# Mutating a minibinder against a Fusarium oxysporum protein

The target was a DUF6546 domain-containing protein from Fusarium oxysporum.

Target sequence: MNLGSPNTELLDHISQASDHLEHIAVSYAISARDFFDHCKKVEVEFKELKTLVLTYHFDGTSDHALLITAAEAAKRMPALEMLEIWRCEISRLGVAFSEREAHIFGYKKLDPGKGRITWTSSGNHRLPACVRNAWKNVLTGGQSRTLEVKEHHLPQDLRMKLTKTFPHLMLKEQILRDVSRKQALIFNM

Starting binder sequence: EDYYYSFGEGFKMTLKEILTILNQAKKKLKKYGKAKSLSIFVNKKQIIVQVDDDYFIEKKKERN

Here is the predicted structure of the unmutated complex.
């Protein structure tokens, strides 16, 4: 039930500005799941959106469902060139190892009908066929659909630290300008 | 204390912090009418909201 929660109100205003927004980066304020669920509910079609960067958090469920949801949302973003969905949670002693993993999912449109998805992770999971198929179906405008899939491993000492994870993001400038970056990354904890 | 959003076990926002983000983002999006870029970043020490070239940065109270 949507009774005007602060996150819902922010999402409503983003949706109302959707006709002109080309770049959206929301880090640690609204989860990617909440963003995509809201966009589906209100059927917004971010016509001009070129880049989208969102964070998510560990909730005990599979990342794969979120990545499929993101692919469905991307079909409603005809100008989309790049999308990033990433997790880098603060670590404390005694926190479960899986909760401290860092994951970066990236999508980049290369040409009509051609794109690339990237999975960069401190864990051992690979992108399953259902995720790959969902993102292949985002590609339009070519004679065929060609999806490149790249998978990279983050060294274990990079997980759970924002300063070591952030450099691996494609859309760093959309998240934080250089002047703010040093200060914001140091205070992540 | 009321916490409405948590990103990991060591990071939570109060209702007041969430409303600050909402009010600043809403104000800036309305001010420009045809805004092209929105960026929101939150950590333990600060809230950063940017719409196009218009910045808002608020330092949070330190909590121990």
């Amino acid at each position: 039930m949507n009774l005007g929660s602060p996150n819902t109100e922010l999402l409503d205003h983003i949706s109302q500005a959707s006709d002109h927004l080309e770049h959206i980066a929301v880090s640690y304020a609204i989860s990617a799941r909440d963003f995509f669920d809201h966009c589906k509910k209100v059927e917004v079609e971010f016509k001009e959106l070129k880049t989208l960067v969102l964070t998510y958090h560990f909730d005990g469920t599979s990342d794969h469902a979120l990545l499929i949801t993101a692919a469905e949302a991307a079909k409603r973003m005809p100008a989309l060139e790049m999308l990033e969905i990433w997790r880098c949670e603060i670590s404390r002693l005694g926190v479960a190892f899986s909760e401290r993993e860092a994951h970066i999912f990236g999508y980049k449109k290369l040409d009509p009908g051609k794109g690339r998805i990237t999975w960069t992770s401190s864990g051992n999971h690979r992108l399953p066929a259902c995720v790959r198929n969902a993102w292949k179906n985002v590609l339009t405008g070519g004679q065929s659909r060609t999806l490149e899939v790249k998978e990279h491993h983050l060294p274990q000492d990079l997980r759970m630290k924002l300063t070591k994870t952030f450099p691996h993001l494609m859309l760093k400038e959309q998240i934080l300008r250089d002047v703010s970056r040093k200060q914001a990354l140091i205070f992540n904890m | 204390e009321d916490y409405y959003y948590s990103f990991g076990e060591g990071f939570k926002m109060t209702l007041k912090e969430i409303l600050t983000i909402l009010n600043q983002a809403k104000k800036k999006l309305k001010k420009y009418g045809k805004a092209k870029s929105l960026s929101i970043f939150v950590n333990k020490k600060q809230i950063i909201v940017q719409v196009d070239d218009d910045y808002f940065i608020e330092k949070k109270k330190e909590r121990n």

Nothing was measured in the lab: every structure, and the effect of every mutation, was a computed prediction.

## Trial 1: I21->L

I21->L was predicted to be neutral for binding. In the binder's first helix, I21 had only grazed target L10 and A29, and leucine made no lasting contact. The binder shifted, gaining helix contacts with target N7, E9 and L10 while its first strand lost packing on target L10 and I14. These changes may have offset each other. The starting design remained the parent sequence.

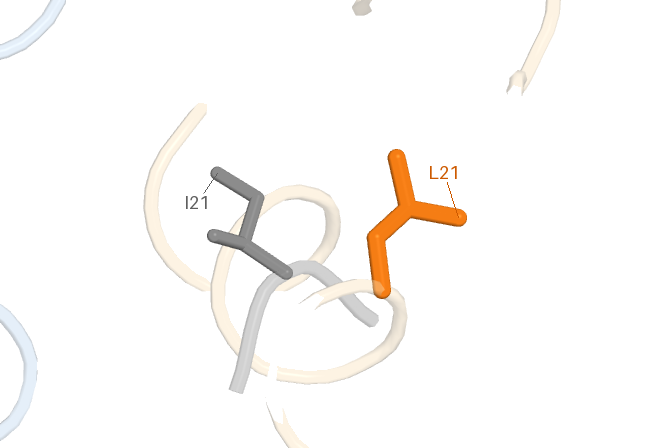
I21->L, with the old binder overlaid on the new pose, the old side chain gray and the new one orange; target residues, blue in close-ups, are too distant to appear here. Each close-up shows one of several predicted models, with close polar atoms joined by dashes; some don't hold up in repeat predictions, and the text doesn't count them.

## Trial 2: F7->Y and E9->G

Consider F7->Y with E9->G: together they left predicted binding unchanged. In a binder loop, tyrosine kept phenylalanine's packing on target Y28, T55, Y56 and H57, added S31, and hydrogen-bonded to the Y56 backbone. Binder E9 had brushed target R92, whereas the glycine backbone hydrogen-bonded to target S91. The pair was not kept.

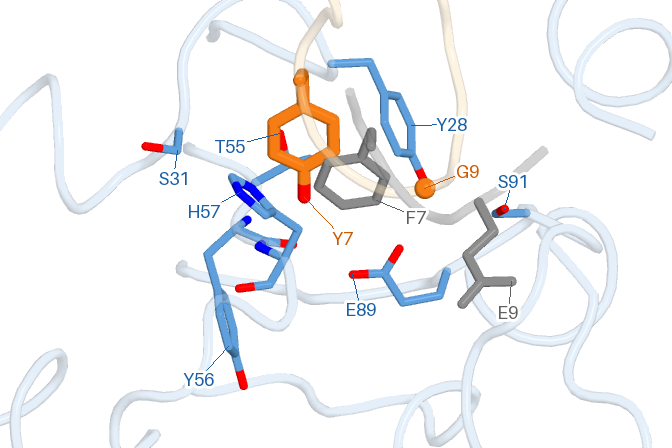
F7->Y and E9->G with target Y28, S31, T55, Y56, H57 and S91.

## Trial 3: E9->R

The modelled complex with E9->R was likely no different in strength from that of the parent sequence. Reversing this loop residue's charge replaced a glancing contact with target R92 by a salt bridge to target E99. Exposed salt bridges compete with water, which may explain the lack of benefit. The mutation was dropped.

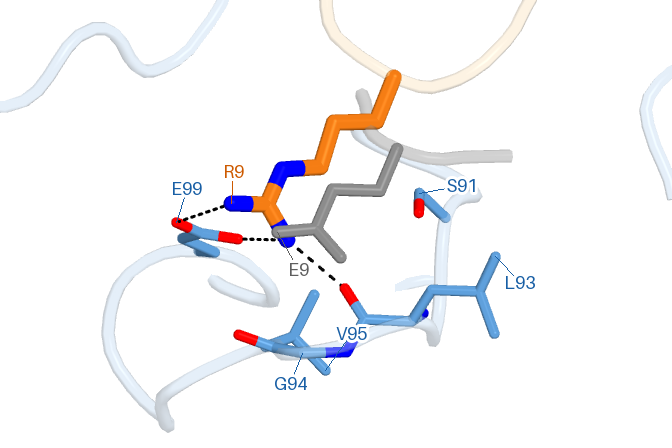
E9->R with target S91, L93, G94, V95 and E99.

## Trial 4: K26->H

K26->H was computed to be neutral for binding. Both side chains packed against target H13 from the binder's helix, and histidine added a hydrogen bond to it. Binder I21 also gained packing on target L10, and binder D53 a salt bridge to target R177. Despite these additions, the parent sequence stood.

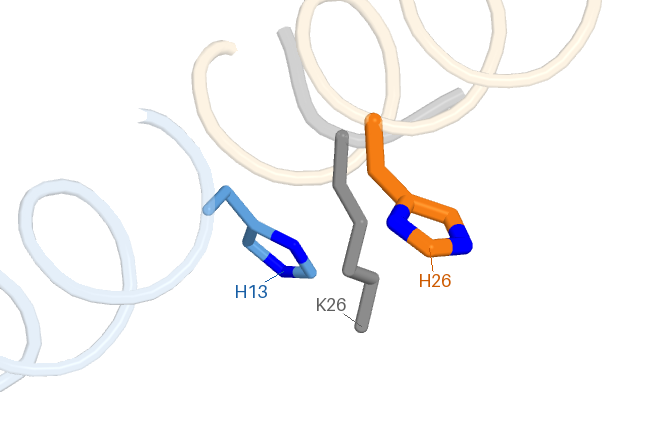
K26->H beside target H13.

## Trial 5: V42->M

Take V42->M next: it hurt predicted binding. In the binder's first strand, V42 shared a backbone hydrogen bond with target S27 and packed on Y28. Methionine kept both and reached target A29, while binder F7 lost target T55. Valine's branched side chain favors strands, so the longer, more flexible methionine may have suited this position less well. Valine stayed.

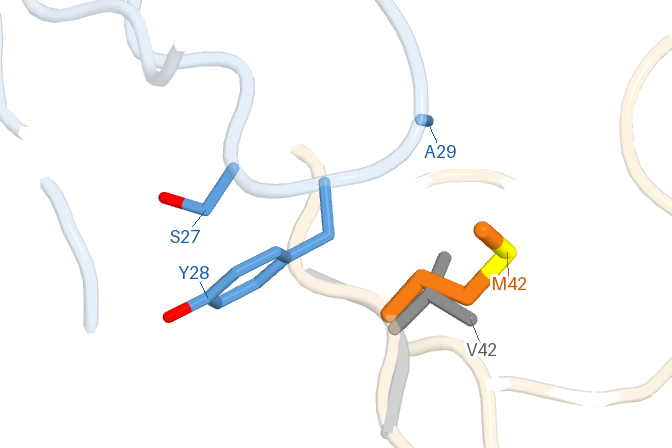
V42->M with target S27, Y28 and A29.

## Trial 6: F7->Y and F11->M

With F7->Y and F11->M, the predicted complex was about as tight as before. In the binder loop, Y7 kept the contacts of F7 and added a hydrogen bond to target T55. Binder F11 had lain against target Y28 and I90, but methionine held only Y28. Binder D53 gained a salt bridge to target R177. Gains and losses may have balanced, and neither mutation was kept.

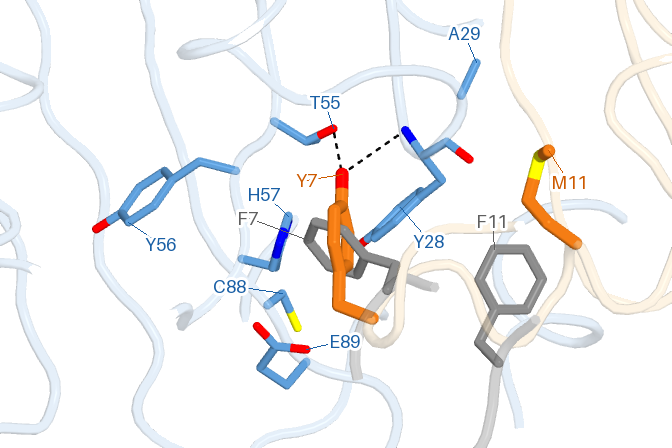
F7->Y and F11->M with target Y28, T55, Y56 and H57.

## Trial 7: L22->A and S39->T

L22->A with S39->T was predicted to be favorable for binding. In the helix, alanine packed on target E9 and L10 as leucine had. In the first strand, serine had hydrogen-bonded to the backbone of target Q174 and I175, and threonine kept only the Q174 bond. Binder S37 gained a hydrogen bond to target R177, and binder I48 settled against target S180. Binder V42 lost its packing on target Y28, and binder N43 its bond to the target A184 backbone.

A smaller side chain may have eased the helix's fit, and threonine may have steadied the strand, but neither was tested alone. Both entered the new parent sequence.

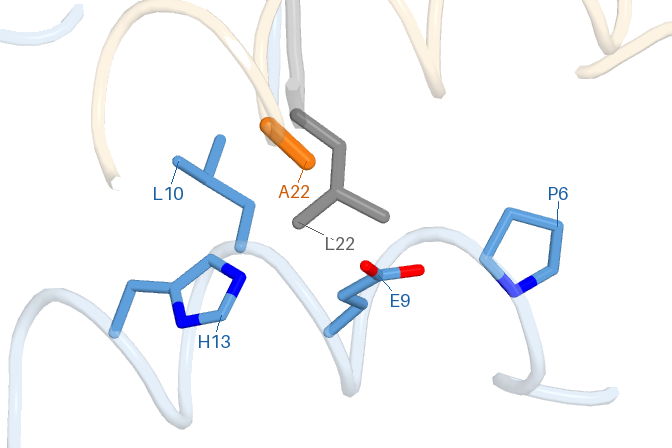
L22->A with target P6, E9, L10 and H13.

## Trial 8: E9->G

Now consider E9->G alone: it helped predicted binding. In this parent sequence, binder E9 had skimmed target E89, and glycine lay only lightly against target Y28, C88 and I90. The larger change came at binder F7, which left target S31, T55 and Y56 for N7 and A29. Binder V42 also regained target Y28.

Glycine's flexibility may have let the loop rearrange. It had brought no gain alongside F7->Y in trial 2, so its value probably depended on the surrounding sequence. E9->G was carried forward.

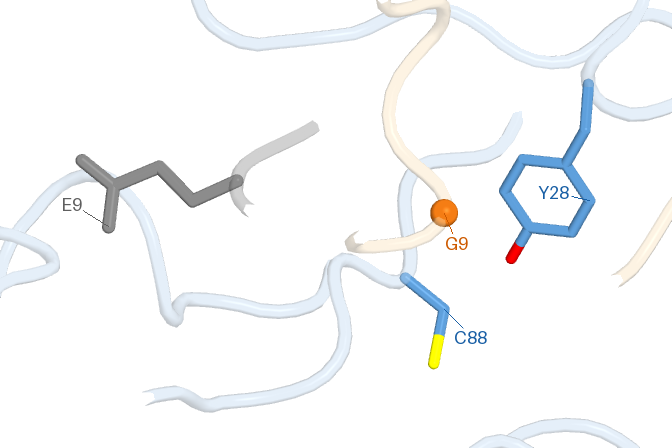
E9->G with target Y28 and C88, the old binder overlaid on the new pose.

## Trial 9: F7->Y

The complex bearing F7->Y was expected to be no tighter or looser than with the parent sequence. Both rings packed on target Y28, A29 and I30, and tyrosine turned the packing on target N7 into a hydrogen bond. Binder V42 lost target Y28, and binder D52 lost its backbone hydrogen bond to target R177. The hydroxyl apparently offered no net gain, and F7 stayed.

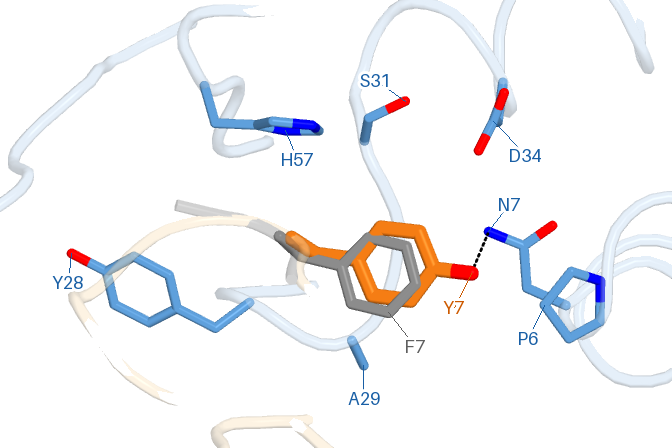
F7->Y with target P6, N7, Y28 and A29.

## Trial 10: Q46->E

Q46->E was neutral for predicted binding. On the binder's second strand, glutamine and the similarly shaped glutamate both rested against target Q183, suggesting that this contact tolerated a negative charge. The backbone bond from binder D52 to target R177 was lost. The mutation was not adopted.

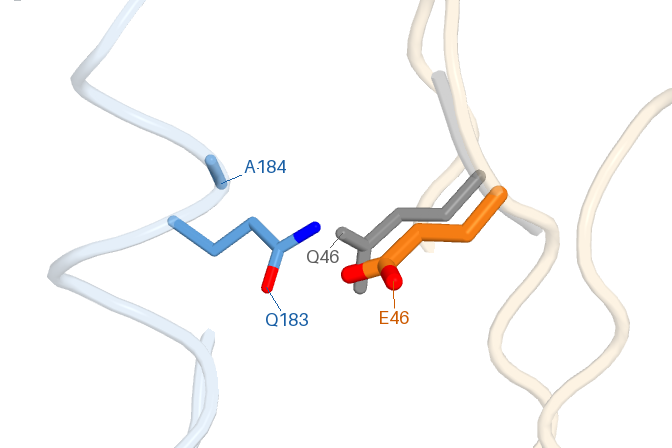
Q46->E with target Q183 and A184.

## Trial 11: K44->R

Turn to K44->R: it did not change predicted binding. This loop lysine had sat near target R92, another positive charge. Arginine kept that charge and only brushed target I90 and R92, so it presumably added no useful attraction. Binder D52 again lost its backbone bond to target R177. Lysine was retained.

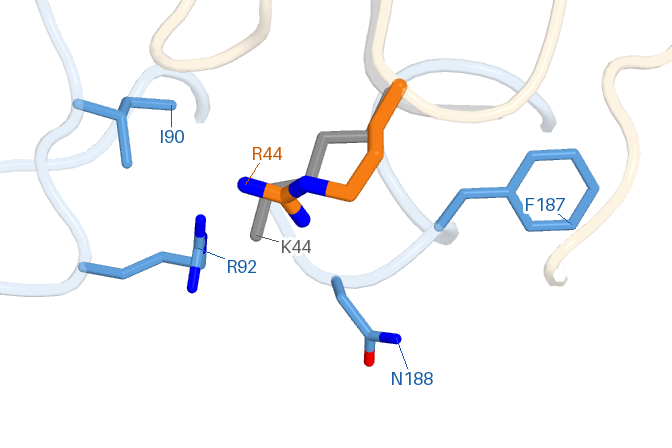
K44->R with target I90, R92, F187 and N188.

## Trial 12: V42->M

The modelled complex with V42->M was likely looser than with the parent sequence. Methionine preserved the backbone bond to target S27 but lost valine's packing on Y28 and A29. Binder L29 gained target H13, while binder F7 lost target I30 and binder D52 its backbone bond to target R177. Together with trial 5, this suggested that compact valine fitted the strand better, and it stayed.

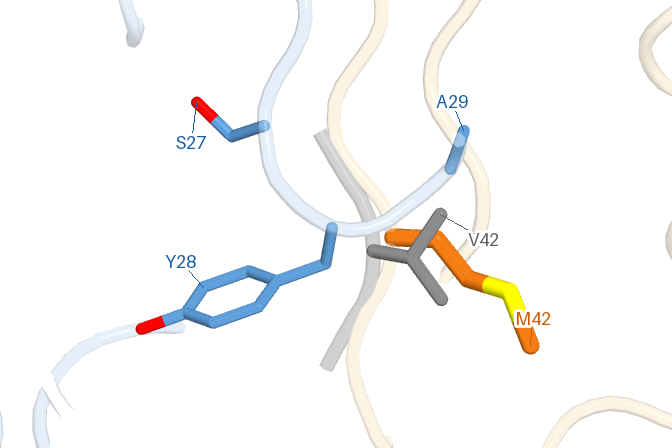
V42->M beside target S27, Y28 and A29.

## Trial 13: K26->R

K26->R was predicted to be neutral for binding. Arginine packed on target H13 just as lysine had. With histidine also tolerated earlier, this helix position seemed to accept several sizeable polar side chains able to lie against the target's ring. The parent sequence was unchanged.

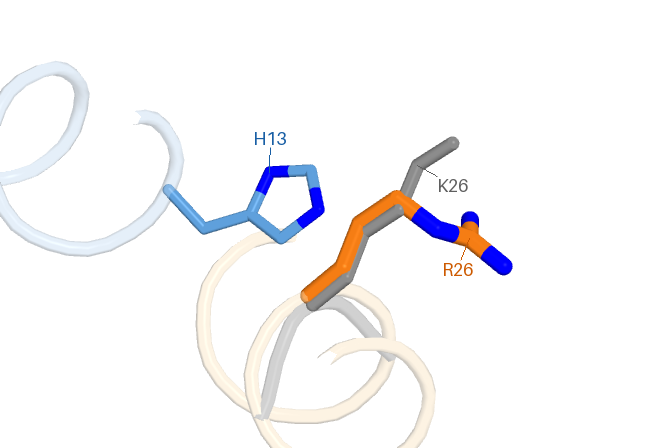
K26->R beside target H13.

## Trial 14: S37->D

Look next at S37->D: it made no difference to computed binding. In the first strand, serine had only marginal contact with target L21, H23 and R177. Aspartate packed on H23 and formed a salt bridge with R177. The cost of stripping water from the new charge may have cancelled that gain. Serine was kept.

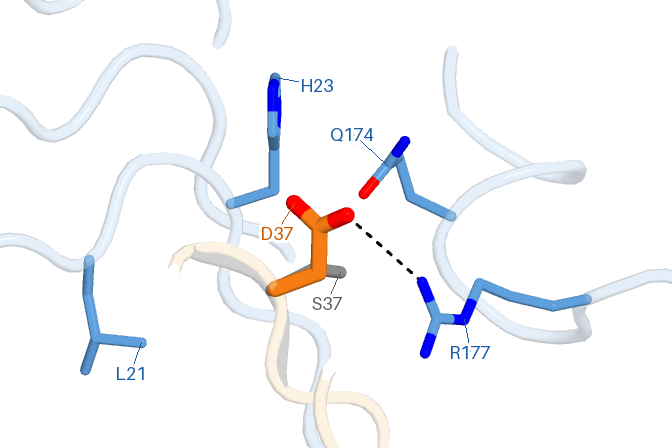
S37->D with target L21, H23, Q174 and R177.

## Trial 15: I48->L

With I48->L, the predicted complex was about as tight as with the parent sequence. Isoleucine on the second strand had packed against target S180, whereas its isomer leucine merely grazed target L176. The S180 contact therefore appeared dispensable, but the mutation offered no gain and was dropped.

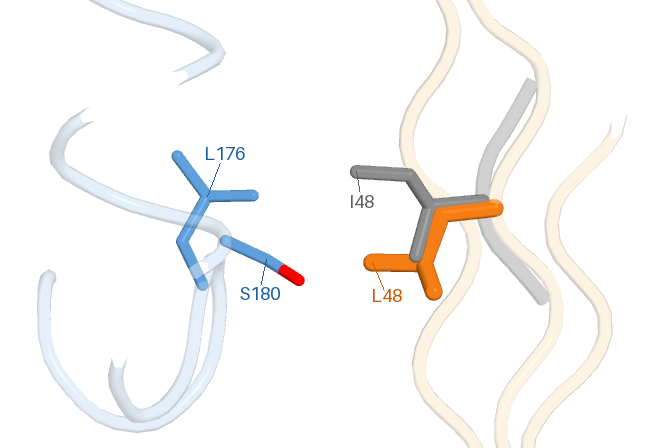
I48->L with target L176 and S180.

## Trial 16: G8->Q and F41->A

G8->Q with F41->A was unfavorable for predicted binding. From the first strand, F41 had packed among target S27, Y28, L162, I175, L176 and A184, while alanine scarcely reached S27. In the loop, G8 had brushed target Y28, H57 and E89, and glutamine packed on Y28, I30 and S31. Binder F11 gained target I90, but binder Y5 lost target P6, and binder F7 lost target Y28 and I30.

Emptying a largely hydrophobic pocket was a plausible cause, although glutamine may also have displaced binder F7. The two effects could not be separated, and both mutations were discarded.

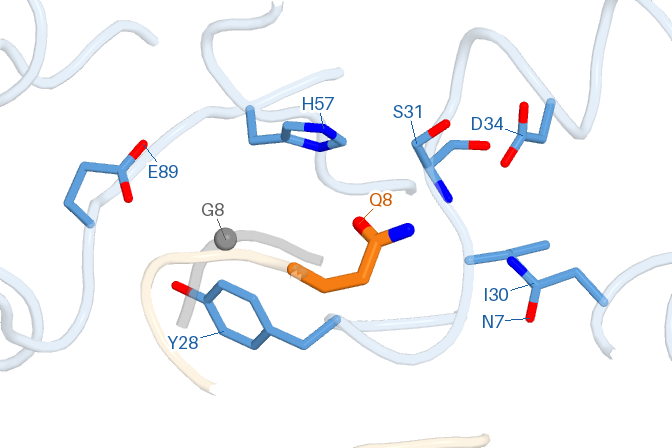
G8->Q with target Y28, I30, S31, H57 and E89.

## Trial 17: A35->M

Consider A35->M: it hurt predicted binding severely. In the loop leading into the first strand, alanine had lightly touched target H20 and L21. Methionine packed on L21 and formed a backbone hydrogen bond with it. Binder T39 and Y55 gained contacts with target I175 and S180, respectively, while binder F11 lost target Y28 and binder D52 its backbone bond to target R177. These contacts did not explain so large a drop, though the extra bulk may have strained the loop. Alanine stayed.

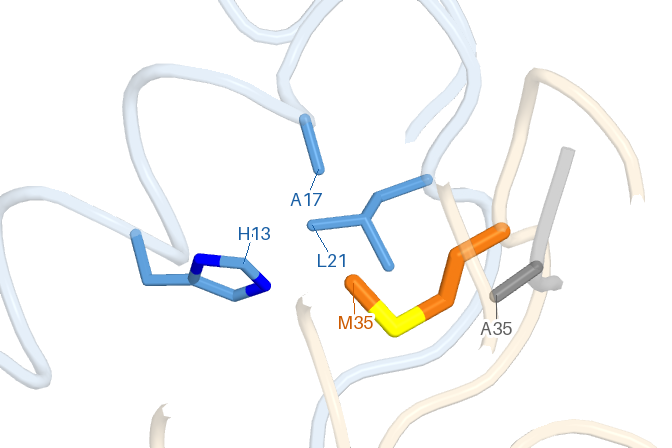
A35->M with target H13, A17 and L21.

## Trial 18: S6->Y and F7->Y

The modelled complex bearing S6->Y and F7->Y was likely no different in strength from that of the parent sequence. In the loop, S6 had just reached target H57, whereas Y6 packed on it and hydrogen-bonded to target E89. Binder Y7 kept target Y28, A29 and I30 but lost N7, and binder F11 lost target Y28. The loop seemed to have traded contacts, and neither mutation was kept.

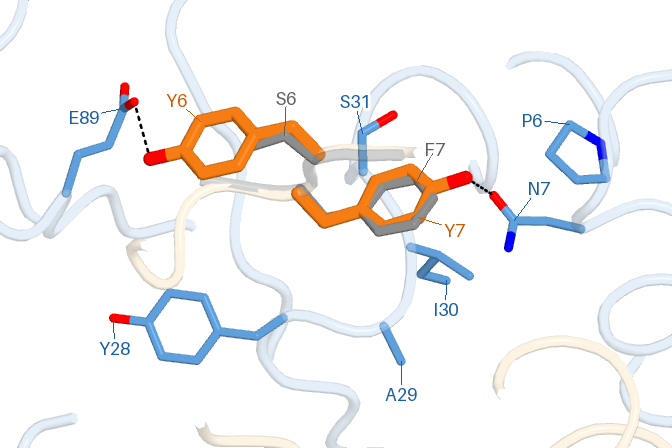
S6->Y and F7->Y with target N7, Y28, A29, I30 and E89.

## The resulting design and what this target wants

The best design carried E9->G, L22->A and S39->T. It was predicted to bind far better than the starting design, and its interface was modelled with confidence.

Final binder sequence: EDYYYSFGGGFKMTLKEILTIANQAKKKLKKYGKAKSLTIFVNKKQIIVQVDDDYFIEKKKERN

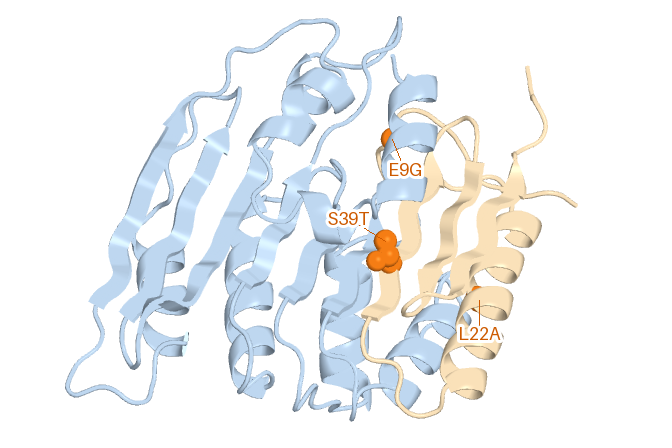
The whole final complex, with the target pale blue, the binder pale orange and the side chains that differ from the start as orange spheres.

The predictions favored a binder that paired its backbone with the target's, running binder K36, L38, I40 and V42 along target E22 to S27. Hydrophobic side chains accompanied that pairing: binder L38 on target I14, binder I40 on target L10 and V26, and the aromatic binder F41 among target L162, I175, L176 and A184. The binder's helix lay along target P6 to A17, while its F7 and F11 rings met target Y28.

Within the binder, the predictions favored small alanine at 22 together with threonine at 39 and, in that setting, flexible glycine at 9. They accepted either phenylalanine or tyrosine at 7, and lysine, arginine or histidine at 26. They argued against methionine in place of the compact A35 or V42, and against combining F41->A with G8->Q. Extra hydrogen bonds and salt bridges were often not enough to improve predicted binding, which seemed to depend more on how side chains fitted and loops settled.